Client: One loop tyrosine stands out at this site: it is the only aromatic residue on a surface otherwise made of glutamates, lysines, leucines, asparagines, a glutamine and an isoleucine. The target is the putative pre-16S rRNA nuclease from a Flavobacteriales bacterium, and the binder is an antibody Fv with a heavy chain, HC, and a light chain, LC.
Target sequence: MPGKLLAIDFGTKRTGFAITDDLQIIATALTTVPTHKVFEYIEELLLKEKISSFIVGFPKDLKGRNTNSTAHVSSFIKKLQKQYNNIPIFKIDERFTSKIAKQTILSSGVKKNIRKKKELVDKISATIILQSYLDLRH
Starting antibody: VH: EVQLQQSGTVLARPGASVKMSCEASGYDFANSRLHWLKKRPGQGLEWIGTIIPFNDYISYNQRFKGKAKLTAVTSTSTAYMELSSLTNEDSAVYYCTRTKRGGKSGEALDYWGQGTTLTVSS VL: DIQMTQTTSSLSASLGDRVTISCRASQDIDDKLTWYQQKPDGTVKLLIYYSSKLQSGVPSRFSGSGSGTDYSLTISNLEQEDVANYFCQQADIFPLTFGGGTKLEIK

Predicted structure:
Amino acid sequence: MPGKLLAIDFGTKRTGFAITDDLQIIATALTTVPTHKVFEYIEELLLKEKISSFIVGFPKDLKGRNTNSTAHVSSFIKKLQKQYNNIPIFKIDERFTSKIAKQTILSSGVKKNIRKKKELVDKISATIILQSYLDLRH
Amino acid sequence: EVQLQQSGTVLARPGASVKMSCEASGYDFANSRLHWLKKRPGQGLEWIGTIIPFNDYISYNQRFKGKAKLTAVTSTSTAYMELSSLTNEDSAVYYCTRTKRGGKSGEALDYWGQGTTLTVSS
Amino acid sequence: DIQMTQTTSSLSASLGDRVTISCRASQDIDDKLTWYQQKPDGTVKLLIYYSSKLQSGVPSRFSGSGSGTDYSLTISNLEQEDVANYFCQQADIFPLTFGGGTKLEIK
């Protein structure tokens, strides 16, 4: 297998991560970091893990138009490509990922007190982005 | 103690290929980023490319794509750079160096090899 | 690519002097400015990273400052061993890029 997939839910303040196993079958929440530390985190991860592709959530409004969030993610993707130019970057439309992540927390029941934690929502959103990519590769 | 020991001076003819080495000791070679740099007289240093030996992640400066090929052997803690289709422009001192570990350092380069001089005679 | 400029290519000063070497980046590099010393024998040592952080084992008479695009290396109380070429590097984004260097000589 060529390595693990790393999903990135980039935000202006916080960035969520999810990762696969080496066989790219199971998407698992990984962590959330302050966005100003995002490249430090990715670098440290690459020193210890083989990453075959980055999967980046890409926001658009419900009509597919770019938003202010789109501009920030586009800038992030450009720097990511320059820093790791031999690792492919795939974009996943995340128009509904935060809603799905909140519904996942609500359906769990036992995590009601932590669903308000923005970090947990970001990790679940990254996991949903990664699962969406895996589903499309079917 | 961290050391990067580079191979000796190389004399080559135009059109040939050369492979130089950088033997690391005193640190975790496999899980550290290593770079190759080029220095010509009267010019600043140029970054050739980088390798992470653990996973063979390799990235090149676009200017050196096709000119340089980076490899590493983790069992001997040795990085290699091959330069192909040599011309007079390839005559230079070449350095290997590693990225300092730590979140604040970015791509600061804390230990350097002694340099390998390549002379391409026409 | 980020261009790094050191406008002073050589500098001559006396023992005990304080000198400042400047480096300018063509864009903001998030304070990831690095300073190196290359002695006449060719050995290279890291002096300063992240604009102002002193590398372990480097004498405290070396200091760095600056932010954004403008950075400086200051050497206080010059000593004979400080005869070297000093160059900057941006450590923010690939490709890594370097200043042309400033050769320091002691009168």

Consultant: That tyrosine is target Tyr84. It sits beside Asn85, Asn86 and Ile87, while the helices nearby bring Glu40, Glu43, Glu44, Leu46, Leu47, Lys79, Lys82 and Gln83. Residue numbers run sequentially along each chain. The structures and the binding outcomes we discuss are all calculated; none is measured. Each trial is compared with the parent, the best design so far.

Client: Start with CDR-H2. What does tryptophan in place of HC Phe54 do?

Consultant: Predicted binding is weaker, so the parent stays. Phe54 packs against target Lys48 and Glu49. Trp54 keeps both, adds Leu47, and its side chain hydrogen-bonds to the backbone of Leu47. The one recorded loss is next door, where HC Asn55 stops packing on Lys50. The contacts alone don't explain the result; a larger ring that gains contacts is still not favored here.

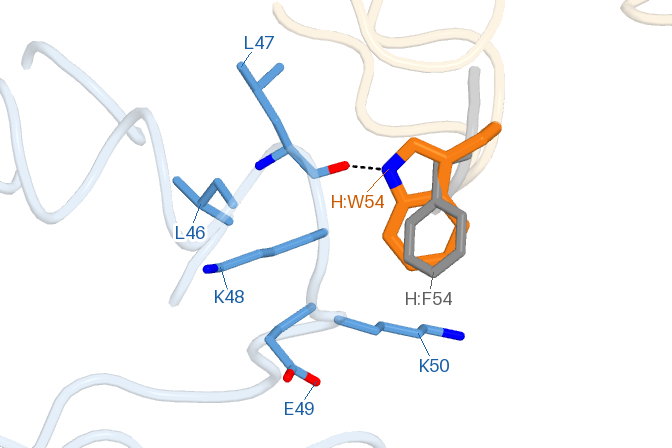
Trial 1, tryptophan in place of HC Phe54: old side chain gray, new one orange, and target Leu46, Leu47, Lys48, Glu49 and Lys50 blue. Dashes in these pictures mark polar contacts in a single prediction; the text counts only contacts that most of the models share.

Client: Now a pair: valine in place of HC Asn31 in CDR-H1, with phenylalanine in place of HC Ile52 in CDR-H2.

Consultant: The pair is computed to be highly unfavorable, and neither substitution is kept. In the parent, Ile52 packs on target Leu46 and Leu47, while Asn31 only grazes Leu47 and Lys48. With both changed, the model finds no dependable placement on the target, so there are no new contacts to read. The bulkier Phe52 may not fit against the leucines, but the trial cannot separate the two.

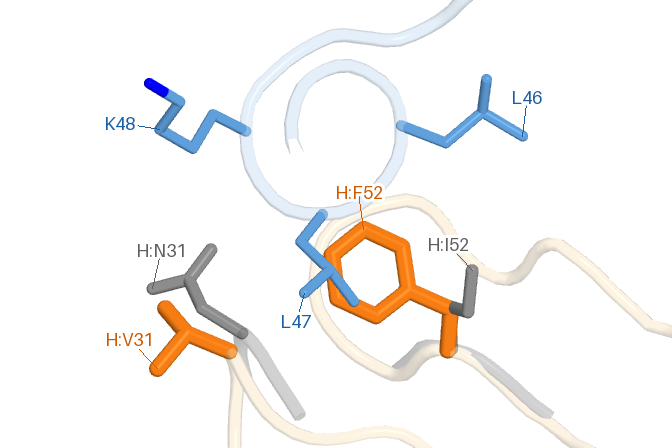
Trial 2, phenylalanine in place of HC Ile52 and valine in place of HC Asn31, laid onto the earlier design's pose, with target Leu46, Leu47 and Lys48.

Client: What about two small residues in CDR-H2, serine in place of HC Phe54 and glycine in place of HC Ser59?

Consultant: That double substitution is predicted to be strongly deleterious, and the parent is unchanged. Phe54 covers target Lys48 and Glu49, and the side chain of Ser59 hydrogen-bonds to Asn85. Serine lacks the aromatic surface and glycine has no side chain to bond with, which probably costs both contacts. The modelled complex loses its defined arrangement, and the damage can't be divided between them.

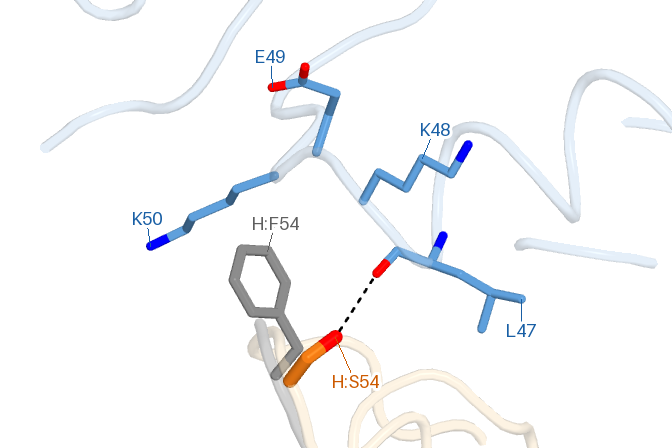
Trial 3, serine in place of HC Phe54, with target Leu47, Lys48, Glu49 and Lys50.

Client: Next, phenylalanine in place of HC Asn31 together with valine in place of HC Tyr57, which is in CDR-H2.

Consultant: Predicted binding is weaker, and both are dropped. Tyr57 packs on target Tyr84, Asn86 and Ile87, and its side chain hydrogen-bonds to the backbone of Asn85. Val57 keeps only Ile87. Phe31 makes just a marginal contact with Leu47. There is compensation: the backbones of HC Asp56 and Ile58 bond to Asn86, and Ser59 exchanges its bond to Asn85 for one to the backbone of Gln83. The likely cost is the lost aromatic and polar contact at 57, though Phe31 may contribute.

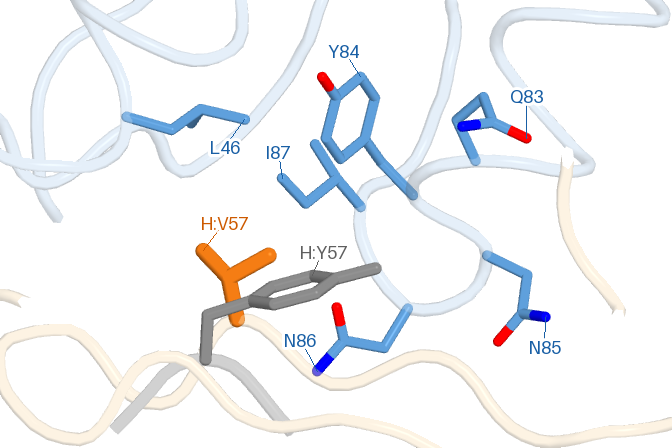
Trial 4, valine in place of HC Tyr57, with target Leu46, Gln83, Tyr84, Asn85, Asn86 and Ile87.

Client: Would histidine in place of HC Tyr57 do the job, paired with glycine in place of HC Lys104 in CDR-H3?

Consultant: This trial is computed to be unfavorable, so the parent carries on. His57 still packs on target Tyr84 and Ile87, but it loses Asn86 and the bond to the backbone of Asn85. Ser59 also loses its bond to Asn85. On the other side, Gly104 gains a backbone hydrogen bond to Glu40, which Lys104 only brushes. The smaller histidine ring may simply reach less of the loop, but the blame stays shared.

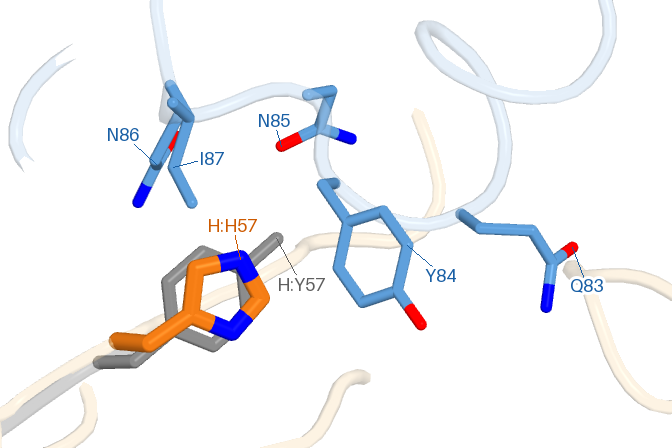
Trial 5, histidine in place of HC Tyr57, with target Gln83, Tyr84, Asn85, Asn86 and Ile87.

Client: A single substitution in CDR-H3, then: glutamate in place of HC Gly103.

Consultant: It is predicted to be strongly deleterious, and glycine stays. Gly103 lies at the edge of the contact with target Glu40, and Glu43 and Glu44 belong to the same site. A negative side chain here probably meets repulsion. The model no longer places the antibody with any certainty, and because this substitution is alone, the loss is its own.

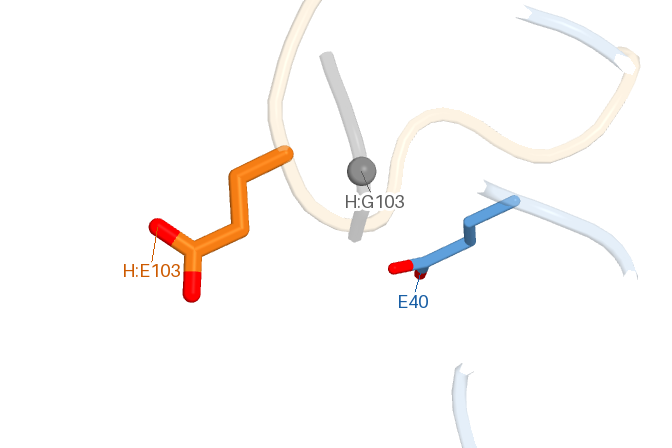
Trial 6, glutamate in place of HC Gly103, with target Glu40.

Client: Now one substitution per chain: serine in place of HC Ile58 in CDR-H2, and tyrosine in place of LC Ile93 in CDR-L3.

Consultant: Predicted binding is much weaker, and neither is carried forward. LC Ile93 packs on target Lys79, Lys82 and Gln83, and HC Ile58 hydrogen-bonds to Asn86 through its backbone. No reliable interface remains in the model. The larger, more polar Tyr93 may disturb that packing, but the contacts don't show which substitution matters more.

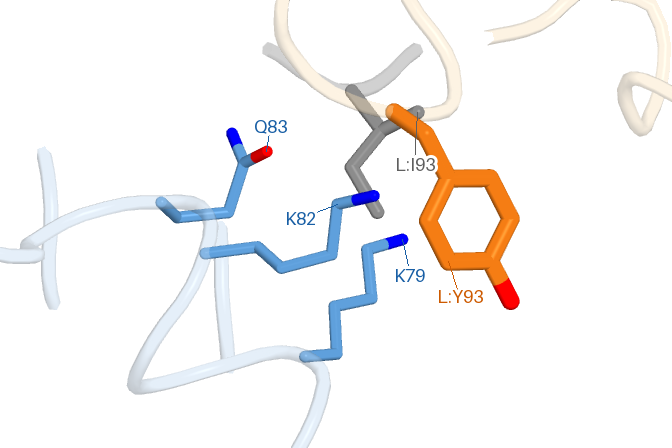
Trial 7, tyrosine in place of LC Ile93, laid onto the earlier design's pose, with target Lys79, Lys82 and Gln83.

Client: And histidine in place of HC Arg33 in CDR-H1, with serine in place of LC Phe94 in CDR-L3?

Consultant: The combination is computed to be highly unfavorable; the parent remains. Arg33 forms a salt bridge with target Glu43. LC Phe94 packs on Gln83 and bonds to it through its backbone. Histidine carries a positive charge less dependably than arginine, and serine offers little surface, so both anchors are plausibly weakened. The model loses the bound arrangement, and the shares are unknown.

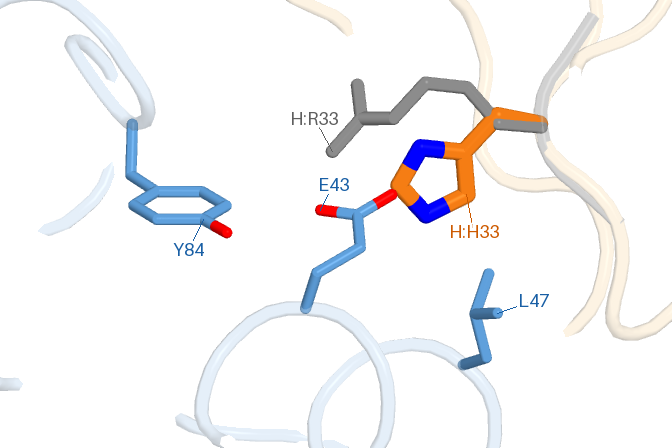
Trial 8, histidine in place of HC Arg33, laid onto the earlier design's pose, with target Glu43, Leu47 and Tyr84.

Client: Try greasier side chains: methionine in place of HC Ser32 in CDR-H1, and leucine in place of HC Asn55 in CDR-H2.

Consultant: They are predicted to be strongly deleterious together, and both are set aside. Asn55 uses its side chain to hydrogen-bond to the backbone of target Leu46 and Glu49, and it packs on Lys50. Leucine cannot make those bonds, which is a likely reason for the loss. Ser32 has only a slight contact with Leu47, yet Met32 can't be ruled out as a cause. No trustworthy contacts survive.

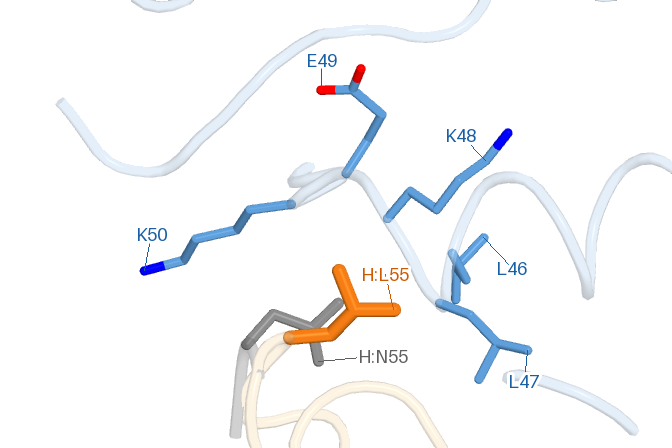
Trial 9, leucine in place of HC Asn55, laid onto the earlier design's pose, with target Leu46, Leu47, Lys48, Glu49 and Lys50.

Client: How does asparagine in place of HC Phe54 fare alongside leucine in place of HC Ile58?

Consultant: Predicted binding is weaker, so the parent holds. Asn54 makes no lasting contact with the target, whereas Phe54 packs on Lys48 and Glu49. Leu58 keeps the backbone hydrogen bond to Asn86, and HC Tyr57 picks up packing on Leu46. The lost aromatic surface at 54 is the clearest deficit, though Leu58 is not cleared.

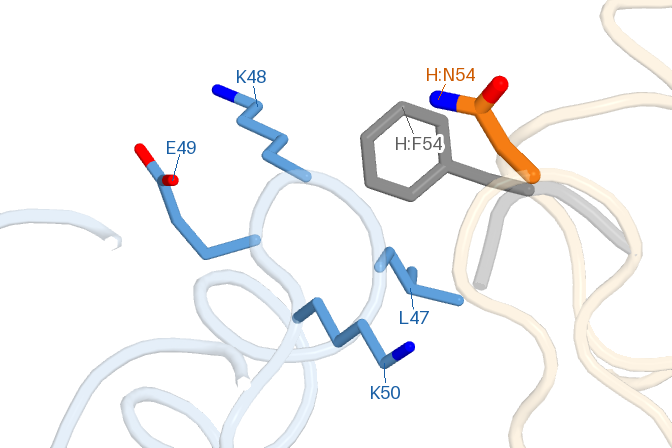
Trial 10, asparagine in place of HC Phe54, with target Leu47, Lys48, Glu49 and Lys50.

Client: Isoleucine in place of HC Ser59, plus tyrosine in place of LC Phe94?

Consultant: That pair is computed to be highly unfavorable, and it goes no further. The Ser59 side chain hydrogen-bonds to target Asn85, which isoleucine cannot do. Phe94 packs on Gln83 and bonds to it through its backbone; what Tyr94 does can't be read, because the model gives no settled interface. Losing the polar group at 59 is a reasonable suspect, not a proven one.

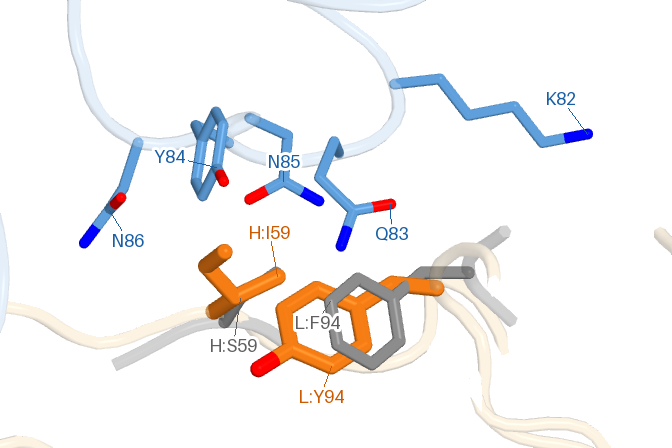
Trial 11, tyrosine in place of LC Phe94 and isoleucine in place of HC Ser59, with target Lys82, Gln83, Tyr84, Asn85 and Asn86.

Client: Consider histidine in place of HC Asn31 with leucine in place of HC Arg101, which is in CDR-H3.

Consultant: Predicted binding is stronger, and both substitutions enter the parent. The side chain of His31 hydrogen-bonds to the backbone of target Leu47, where Asn31 had only a glancing contact, and HC Phe54 now packs on Leu47 too. The price is Arg101's salt bridge with Glu44 and its packing on Leu47; Leu101 makes no steady contact. The new contacts around Leu47 may outweigh that loss, but the pair shares the credit.

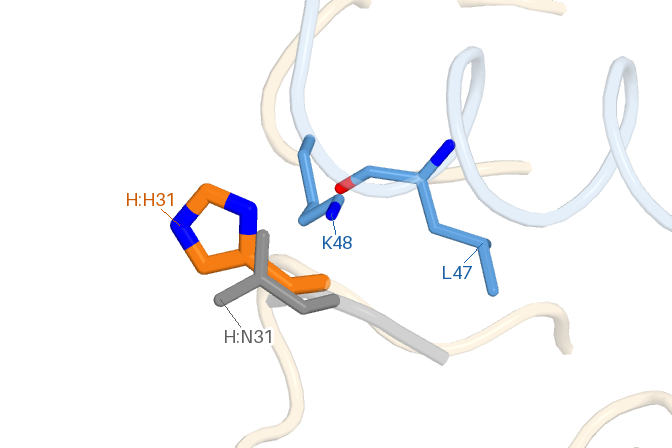
Trial 12, histidine in place of HC Asn31, with target Leu47 and Lys48.

Client: On that parent, valine in place of HC Tyr57 again, this time with tyrosine in place of LC Phe94.

Consultant: The pair is predicted to be beneficial, and the parent now carries both. Val57 again keeps only target Ile87, giving up Tyr57's packing on Leu46, Tyr84 and Asn86 and its side-chain bonds to the backbone of Gln83 and Asn85. In return, Ser59 bonds to the backbone of those same two residues, and the backbone of Asp56 bonds to Asn86. Tyr94 keeps Phe94's contacts with Gln83 and adds packing on Lys82, although LC Ile93 lets go of Gln83. These gains plausibly offset the loss at 57; each substitution sits in a losing pair elsewhere, so context matters.

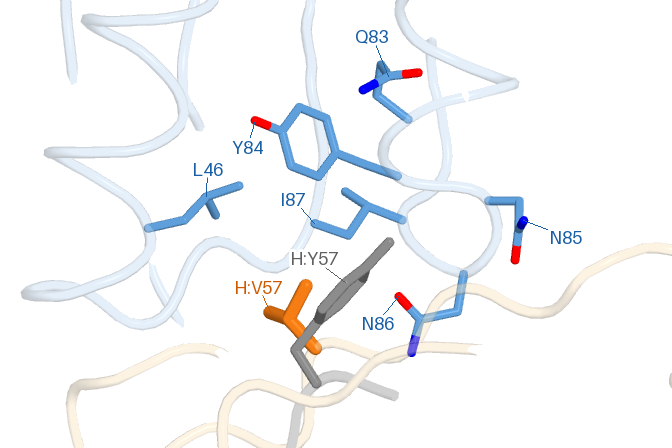
Trial 13, valine in place of HC Tyr57, with target Leu46, Gln83, Tyr84, Asn85, Asn86 and Ile87.

Client: Then what of phenylalanine in place of LC Lys32 in CDR-L1, with phenylalanine in place of LC Tyr94?

Consultant: Predicted binding is much weaker, and the parent keeps Lys32 and Tyr94. Lys32 sits near target Lys79, a like charge, so removing it might look helpful, but Phe32 finds no stable contact. Phe94 retains Gln83 and loses Lys82. LC Ile93 regains Gln83, while LC Asp92 loses its backbone hydrogen bond to Lys79. The weaker hold on the two lysines may contribute, but these modest changes don't fully explain so large a drop.

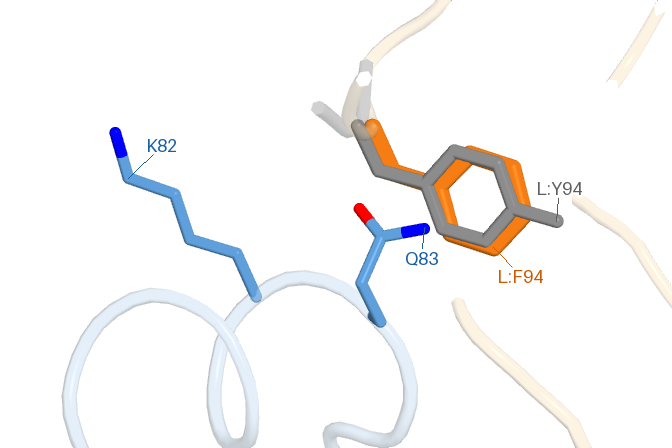
Trial 14, phenylalanine in place of LC Tyr94, with target Lys82 and Gln83.

Client: And glutamate in place of HC Lys104, with methionine in place of LC Tyr94?

Consultant: They are computed to be highly unfavorable, so the parent is unaltered. Met94 holds target Gln83 but not Lys82, and LC Asp92 again loses its backbone bond to Lys79. Glu104 stays at the fringe of Glu40, where two negative charges probably repel. HC Ile58 gains a backbone-to-backbone hydrogen bond with Asn86, which evidently isn't enough. The trial doesn't say which substitution does more harm.

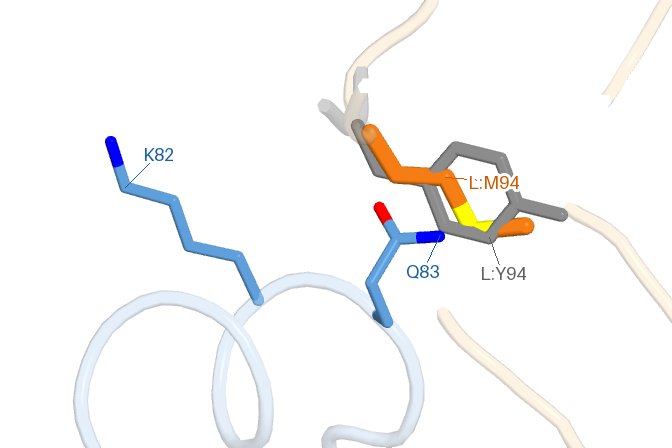
Trial 15, methionine in place of LC Tyr94, with target Lys82 and Gln83.

Client: Finish the tour of CDR-H2 with tryptophan in place of HC Ile58, on its own.

Consultant: It is predicted to be beneficial, and Trp58 joins the parent. Ile58 touches target Asn86 only through a backbone hydrogen bond. Trp58 keeps that bond, adds a backbone-to-backbone one with Asn85, and packs on both asparagines. Ser59 also packs on Asn85 and bonds to the backbone of Tyr84. The broad aromatic surface probably suits this loop, and here the substitution stands alone, so the gain is its own.

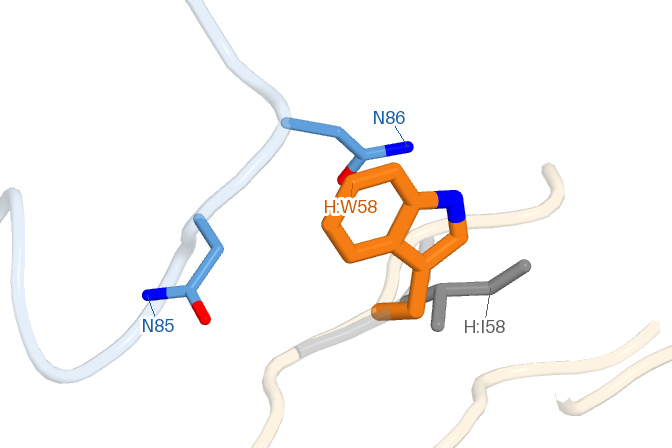
Trial 16, tryptophan in place of HC Ile58, with target Asn85 and Asn86.

Client: Which design comes out best overall?

Consultant: The one carrying HC His31, Leu101, Val57 and Trp58 with LC Tyr94. Its predicted binding is far stronger than the starting antibody's, and its modelled interface is well defined.
Best design: VH: EVQLQQSGTVLARPGASVKMSCEASGYDFAHSRLHWLKKRPGQGLEWIGTIIPFNDVWSYNQRFKGKAKLTAVTSTSTAYMELSSLTNEDSAVYYCTRTKLGGKSGEALDYWGQGTTLTVSS VL: DIQMTQTTSSLSASLGDRVTISCRASQDIDDKLTWYQQKPDGTVKLLIYYSSKLQSGVPSRFSGSGSGTDYSLTISNLEQEDVANYFCQQADIYPLTFGGGTKLEIK

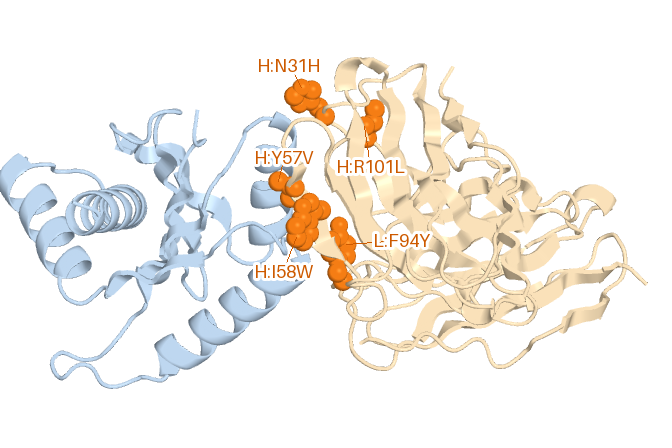
The whole final complex, target pale blue and binder pale orange, with the side chains that differ from the start as orange spheres.

Client: So what does this target want from a binder?

Consultant: On the helix side, the predictions favor an arginine at HC 33 for target Glu43, isoleucine at HC 52 for Leu46 and Leu47, and asparagine at HC 55 for the backbone of Leu46 and Glu49. Phenylalanine suits HC 54: tryptophan alone is weaker, and serine and asparagine sit in losing pairs. Histidine at HC 31 looks useful, but it is tested only alongside Leu101.

At the asparagine loop, tryptophan at HC 58 has the cleanest support. A small polar serine at HC 59 bonds well there, and both pairs that replace it lose. Valine at HC 57 is favored only in the later setting, with Tyr94.

For Lys79, Lys82 and Gln83, the model relies on LC Asp92, whose salt bridge with Lys79 is never varied, then Ile93 and Tyr94. In the later parent, both pairs that replace Tyr94 lose.

What to avoid is added negative charge near Glu40: glutamate at HC 103 fails alone, and glutamate at HC 104 fails in a pair. The predictions also disfavor trading away side chains that bond to the target's backbone unless neighbors make up the loss.